Target, the uncharacterized protein HI_0341 of Haemophilus influenzae: MSKSYNQRQRKKLHLAEFQELGFLVNFQFAEGTAIETVDETVDRFINEVIQPNGLAYEGSGYLHWEGLVCLEKIGKCDESHRETVKKWLETNGLQQIEVSELFDIWWEYPTKVE

Starting antibody Fv: VH: QVQLVQSGAEVKKPGASVKVSCKASGYTFTLFYINWMRQAPGQGLEWMGWIDPDFGDTTYADKFQGRVTFTLDTSISTAYMELSRLRSDDTAVYYCARTLGLSPGSAFAYWGQGTLVTVSS VL: DVVMTQSPLSLPVTLGQPASISCRSSQSLLDSNGKTLLHWYLQKPGQSPQLLIYLASKRFSGVPDRFSGSGSGTDFTLKISRVEAEDVGVYYCMQSLEPPFTFGQGTKLEIK

Co-folded model of the target and the binder:
């Protein structure tokens, strides 16, 4: 049950000439969480924090989710985006939340979150 | 951990084809380009091309255009390189590598262990 | 195609001494965003290449700080401040400004 929320083909092919800052987000659902609850929570994550902040999320998982957050349009995420995403996940009961430093998503990708 | 594990060594006759696999693990397969390189015995590195695992778009070095094909099986996070009409000067170690960032022009951060292809008659 | 030229091709060095490897490109490697698309790899004996330096001067994760890269435009340098036994191998520069991506010929570093 792996989902991708964002297929941003044009950003991968034509936007490399602009610096674009994003960050990694990992989180877990409690053991035994129903698939329907996982799907509903991730949909709320997209609709309540990702989209309203002009962000895009490309992630996948079952009970353990890993993904990338960047702006929907050309631009740079900032520290307030990291904090807002982290707070929503905490408020909604997600566990083992990891939010990376900002990085230039076209030229580097951290090997560790933090 | 990011790992790229390649298929084993091959011995081929001139005129045959070879297909090398590169199985990825430890990251989201569709985010990063896979580049293919080769290295003839005692020689330097030569870039063969790339494939975007998300969209399947390929670019081949002109030297290999018409003889090389990159393909994917995303269900098992595996990239393939097939080289046809082999010649003795295709004898080399073949490498797959994942880019550091999302750009195809970012550096090659993770390399497979290499696959020796020997072409002899 | 962008031609990458390394010098020296053979570099014997005494342990603990500095080493310097030059790489020159046939055209500027500066892209429209101000990034310099030049990278350095080390291939230790019997191993796959490993990334050392990317974007001319940035160290990849886990690479010791005795390695440094510098340069701009067409002239680039990799420096090792104090050579250790584990630094033996062949060093390659590579440009990724435009396909085909091209490597220098390699510089074989050996301990005297």
């Amino acid at each position: 049950m792996s989902k991708s929320y964002n297929q941003r083909q044009r950003k991968k092919l034509h936007l490399a000439e602009f610096q674009e800052l994003g960050f990694l987000v990992n989180f877990q659902f409690a053991e035994g969480t129903a698939i329907e609850t996982v799907d509903e929570t991730v949909d709320r994550f997209i609709n309540e924090v990702i989209q309203p902040n002009g962000l895009a999320y490309e992630g996948s998982g079952y009970l353990h989710w890993e993904g990338l957050v960047c702006l929907e349009k050309i631009g740079k995420c900032d520290e307030s985006h990291r904090e807002t995403v982290k707070k929503w996940l905490e408020t909604n009961g997600l566990q083992q939340i990891e939010v990376s430093e900002l990085f230039d998503i076209w030229w580097e990708y951290p090997t560790k979150v933090e | 951990q990011v790992q790229l594990v390649q298929s084993g060594a091959e011995v081929k006759k001139p005129g045959a084809s070879v297909k090398v696999s590169c199985k990825a693990s430890g990251y989201t397969f569709t985010l990063f380009y896979i580049n293919w390189m080769r290295q003839a015995p005692g020689q330097g590195l030569e870039w063969m091309g790339w494939i975007d695992p998300d969209f399947g778009d390929t670019t081949y070095a002109d030297k290999f255009q018409g003889r090389v094909t990159f393909t994917l099986d995303t269900s098992i996070s595996t990239a393939y390189m097939e080289l046809s009409r082999l010649r003795s000067d295709d004898t080399a170690v073949y490498y797959c590598a994942r880019t550091l960032g999302l750009s195809p022009g970012s550096a090659f951060a993770y390399w497979g262990q290499g696959t020796l292809v020997t072409v002899s008659s | 195609d962008v031609v990458m030229t390394q010098s020296p091709l053979s570099l014997p060095v005494t342990l603990g001494q500095p080493a310097s490897i030059s790489c020159r490109s046939s055209q500027s490697l500066l892209d429209s965003n101000g990034k310099t698309l030049l990278h350095w790899y080390l291939q230790k004996p019997g191993q796959s290449p490993q990334l050392l330096i990317y974007l001319a001067s940035k160290r990849f994760s886990g690479v010791p700080d005795r390695f440094s890269g510098s340069g701009s435009g067409t002239d680039f340098t990799l420096k090792i401040s104090r050579v250790e036994a584990e630094d033996v191998g062949v060093y390659y520069c590579m440009q990724s400004l435009e396909p085909p991506f091209t490597f220098g010929q390699g510089t074989k570093l050996e301990i005297k």

The target site combines charged helical residues (Arg8, Lys12, Glu17), strands bearing Glu58 and Glu66, and an aromatic-rich loop that includes Trp106, Trp107 and Tyr109. Antibody residues are marked heavy or light and numbered sequentially along each chain; unmarked residues are the target's. Every structure here is predicted, and every binding outcome is inferred from those structures rather than measured. The starting design, our first incumbent or running best, has no reliable pose on the target.

## Trial 1: heavy 103

What does an aromatic ring in CDR-H3, from heavy p.Ser103Tyr, do?

Prediction: Computed binding is essentially unchanged, and the incumbent stays. Neither version docks convincingly, so there are no dependable contacts to compare.

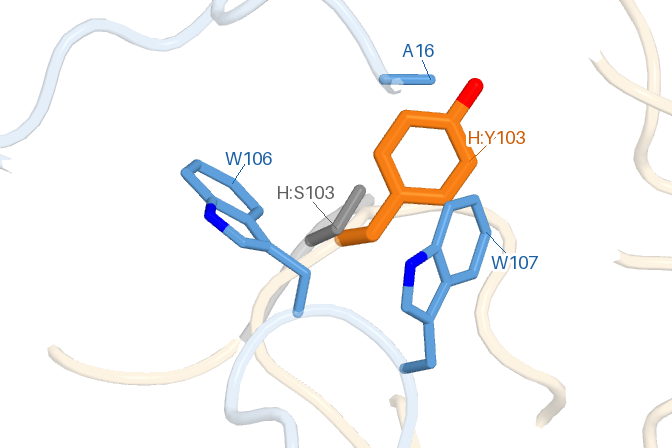
Heavy p.Ser103Tyr, with the old side chain in gray, the new in orange, and target Ala16, Trp106 and Trp107 in blue. Throughout, dashed lines are the polar contacts of just the one model drawn; the discussion ignores those that don't recur across predictions.

## Trial 2: light 58

What if light p.Lys58Asn trades a positive charge in CDR-L2 for a neutral amide?

Prediction: Predicted affinity stays about level, and the mutation is dropped. The pose remains uncertain with either residue.

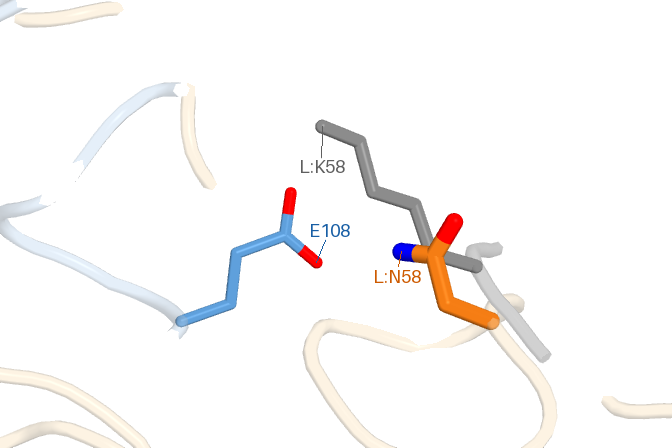
Light p.Lys58Asn, shown with target Glu108.

## Trial 3: heavy 101

How does CDR-H3 respond to the added bulk of heavy p.Gly101Tyr?

Prediction: The variant underperforms in silico and is set aside. The loop may need glycine's flexibility or small size, but without a trustworthy pose that is conjecture.

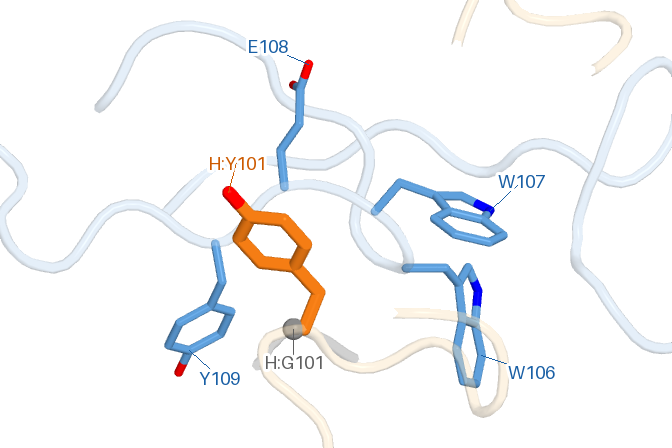
Heavy p.Gly101Tyr with target Trp106 through Tyr109, the old binder overlaid on the new pose.

## Trial 4: light 58

And if light p.Lys58Gly removes this CDR-L2 side chain altogether?

Prediction: Computed binding goes down, so lysine stays. No reliable contacts explain why. Since asparagine is tolerated, a looser backbone is a likelier cause than the lost charge.

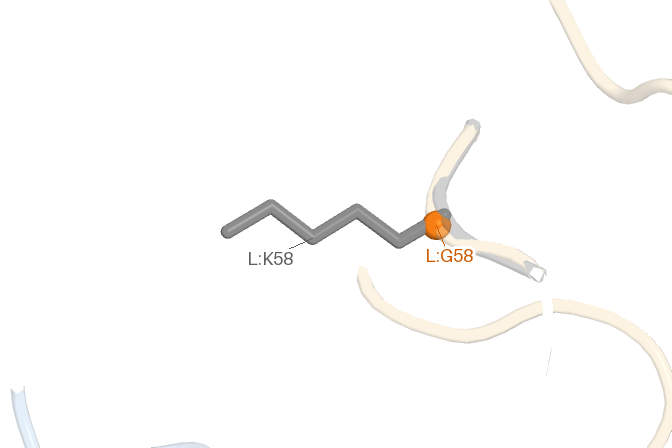
Light p.Lys58Gly, with the old binder overlaid on the new pose.

## Trial 5: heavy 28

What comes of removing a methyl group from CDR-H1 with heavy p.Thr28Ser?

Prediction: Predicted binding is slightly stronger, and this becomes the incumbent. A credible pose appears, in which heavy Ser28 hydrogen-bonds to target Glu58. Threonine also has a hydroxyl, so the smaller residue may simply fit more easily.

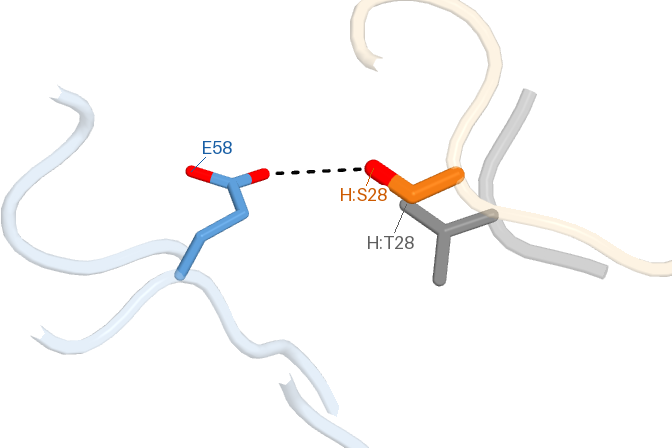
Heavy p.Thr28Ser, shown with target Glu58.

## Trial 6: light 31

What happens when light p.Asp31Asn neutralizes a charge in CDR-L1?

Prediction: Computed binding holds steady, and the incumbent remains. Either residue only grazes target Trp107. Elsewhere, heavy Asp52 and heavy Asp54 engage Lys12 while heavy Phe55 leaves Gln9, with no net benefit.

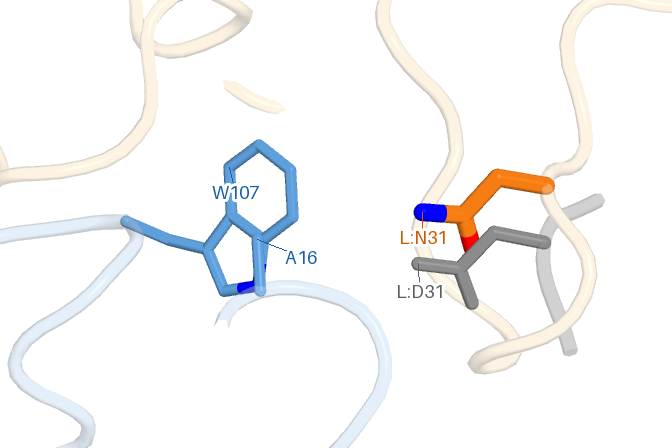
Light p.Asp31Asn, shown with target Ala16 and Trp107.

## Trial 7: heavy 32

How does heavy p.Phe32Arg, a ring exchanged for a charge in CDR-H1, fare?

Prediction: Predicted affinity is about the same, so phenylalanine stays. Its ring rests against target Tyr109, which arginine merely brushes. A new salt bridge from heavy Asp54 to Lys12 may help offset that loss.

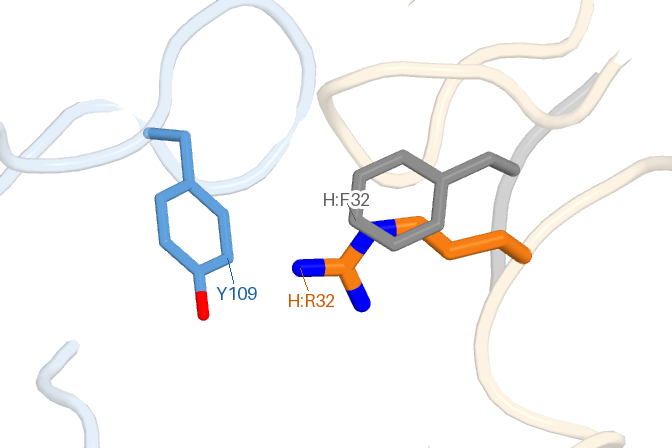
Heavy p.Phe32Arg, shown with target Tyr109.

## Trial 8: heavy 105

What follows when heavy p.Gly105Arg adds a long, positive side chain to CDR-H3?

Prediction: Computed binding goes up, and the mutation is kept. Glycine hardly reaches target Trp107, whereas arginine lies against it and forms a salt bridge with Glu17. Arginine suits both aromatic and acidic neighbours, which plausibly explains the gain. Heavy Pro104 also meets Leu13, although light Lys35 loses its salt bridge to Asp104.

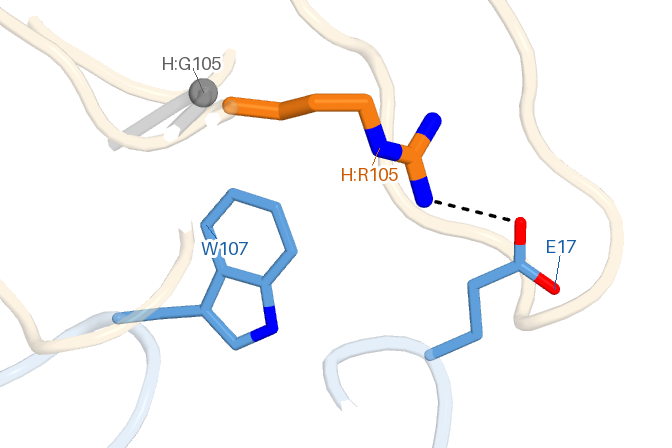
Heavy p.Gly105Arg, shown with target Glu17 and Trp107.

## Trial 9: light 31

How does light p.Asp31Asn behave in this incumbent's CDR-L1?

Prediction: It performs comparably in silico and is not retained. Aspartate has no stable contact, while asparagine rests on target Ala16. However, light Asn33 loses its hydrogen bond to the Glu17 backbone, so gains and losses may cancel.

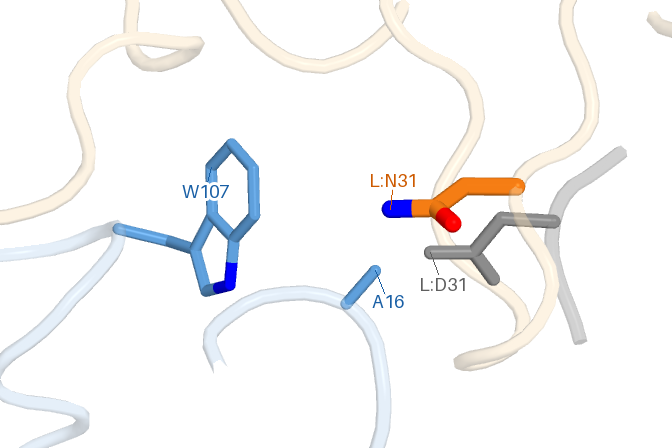
Light p.Asp31Asn, drawn alongside target Ala16 and Trp107.

## Trial 10: heavy 105

What if heavy p.Arg105Tyr gives this CDR-H3 position an aromatic ring?

Prediction: Predicted binding is far weaker, and arginine stays. The Glu17 salt bridge and Trp107 packing give way to a complex with no dependable pose. Since glycine and tyrosine both trail arginine, positive charge combined with reach probably matters more than bulk.

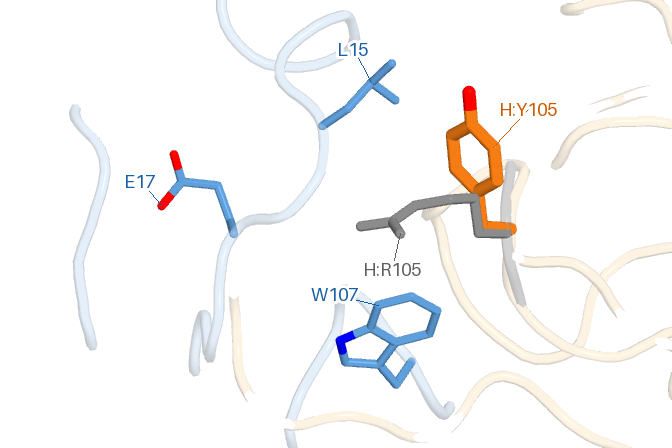
Heavy p.Arg105Tyr, shown with target Leu15, Glu17 and Trp107.

## Trial 11: CDR-H1 and CDR-L1

What do heavy p.Thr30Ser, heavy p.Tyr33Leu and light p.Leu30Glu do together?

Prediction: Computed binding barely moves, and none is kept. Heavy position 30 loses its hydrogen bonds to target Lys12 and Glu58, and heavy Leu33 only skims Lys12, where tyrosine packs. Light position 30 makes no lasting contact either way. The pose shifts, perhaps compensating by bringing heavy Trp50 onto Tyr5 and heavy Asp57 into a salt bridge with Arg8.

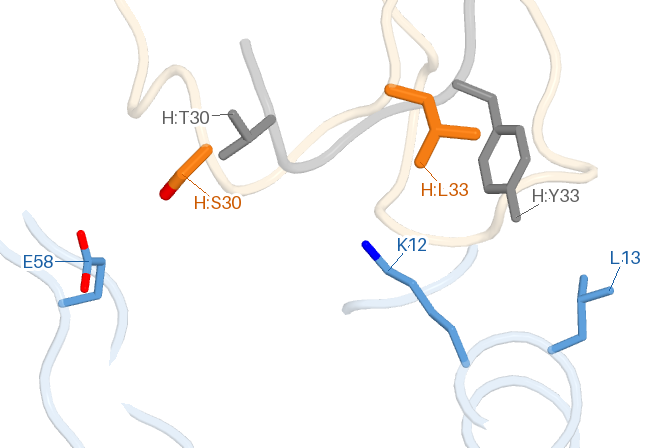
Heavy p.Thr30Ser and p.Tyr33Leu, shown with target Lys12, Leu13 and Glu58.

## Trial 12: heavy 32

What is the effect of enlarging a CDR-H1 ring with heavy p.Phe32Trp?

Prediction: This is a far better predicted binder, and the new incumbent. Both rings lie against target Tyr109, so that contact alone does not explain the jump. The pose shifts: heavy Val2 replaces heavy Leu102 against Tyr109, and the heavy Tyr27 backbone hydrogen-bonds to Glu66. The larger ring may seat the antibody more favorably, even though heavy Asp54 now approaches the like-charged Glu58.

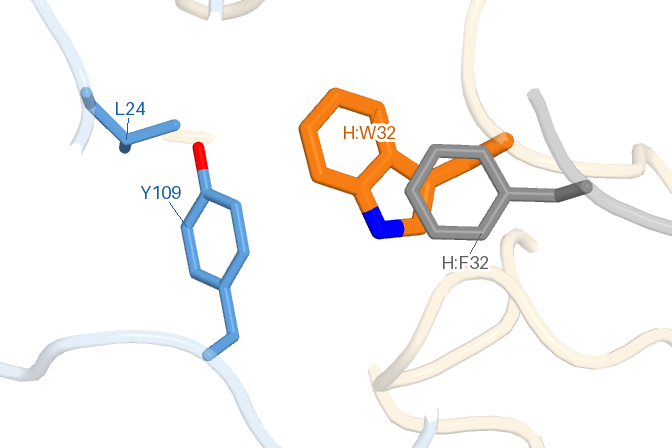
Heavy p.Phe32Trp, shown with target Leu24 and Tyr109.

## Trial 13: CDR-H1, CDR-H3 and CDR-L1

How do heavy p.Trp32Tyr, heavy p.Leu102Lys and light p.Asp31Asn fare in combination?

Prediction: Predicted affinity is higher, and all three enter the incumbent. Heavy Tyr32 keeps the packing against target Tyr109. Heavy Lys102 preserves leucine's packing and backbone hydrogen bonds with Ile105 and Trp106, while its charged tip adds a salt bridge to Glu58. Light position 31 has no stable contact before or after. As the pose shifts, heavy Asp54 also escapes its close approach to Glu58. The lysine is an appealing explanation, but no variant isolates it.

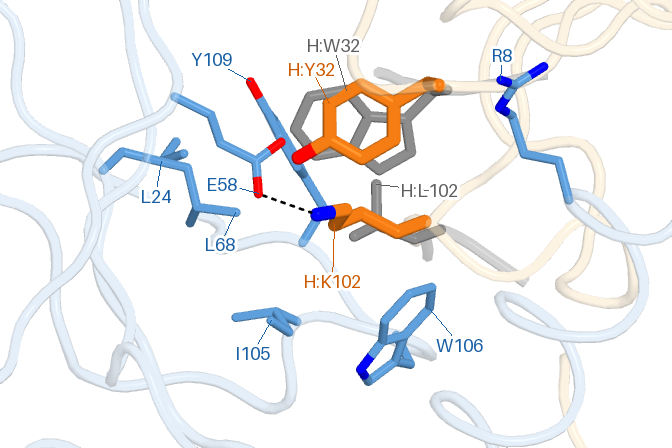
Heavy p.Leu102Lys and p.Trp32Tyr, with target residues including Glu58, Ile105, Trp106 and Tyr109.

## Trial 14: heavy 109

What does trimming a methyl group from CDR-H3 with heavy p.Ala109Gly do?

Prediction: Predicted affinity is lower, so alanine stays. Neither residue holds a target contact, yet heavy Tyr33 leaves Lys12 and heavy Trp50 leaves Tyr5, while heavy Asp54 picks up Arg8. The effect looks indirect, perhaps through a more flexible loop.

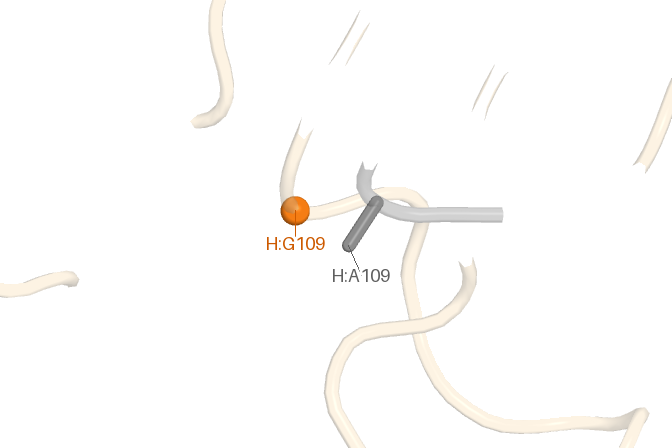
A close-up of heavy p.Ala109Gly.

## What does this target want?

The best design comes from trial 13: VH: QVQLVQSGAEVKKPGASVKVSCKASGYSFTLYYINWMRQAPGQGLEWMGWIDPDFGDTTYADKFQGRVTFTLDTSISTAYMELSRLRSDDTAVYYCARTLGKSPRSAFAYWGQGTLVTVSS VL: DVVMTQSPLSLPVTLGQPASISCRSSQSLLNSNGKTLLHWYLQKPGQSPQLLIYLASKRFSGVPDRFSGSGSGTDFTLKISRVEAEDVGVYYCMQSLEPPFTFGQGTKLEIK

It carries heavy p.Thr28Ser, p.Phe32Tyr, p.Leu102Lys and p.Gly105Arg, plus light p.Asp31Asn. Its interface is confidently modelled, and its predicted binding is far stronger than the starting design's.

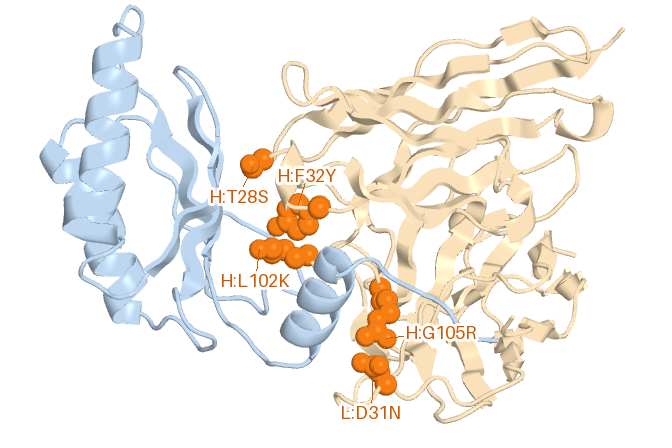
The whole final complex, with the target pale blue, the binder pale orange and side chains that differ from the start as orange spheres.

The predictions favor a binder that surrounds the target's aromatic loop. CDR-H3 pairs backbone to backbone with Ile105 and Trp106, while heavy Leu100, light Leu37 and light Leu55 cover Trp107. At heavy 105 they favor arginine, which in the final model packs against Trp107 and Leu13 without its earlier Glu17 salt bridge. At heavy 32 they favor a ring against Tyr109: tryptophan, or tyrosine in the combination tried.

Around that core, the models favor complementary charges. Heavy Lys102 meets Glu58, heavy Asp52 and heavy Asp54 meet Lys12, heavy Asp57 meets Arg8, and light Lys35 and light Lys58 meet Asp104 and Glu108, respectively. A small hydroxyl side chain suits heavy 28, which ends up hydrogen-bonded to Ser60.

The predictions argue against tyrosine at heavy 105 and glycine at heavy 109. They also disfavor tyrosine at heavy 101 and glycine at light 58, though those results come from designs without a reliable pose.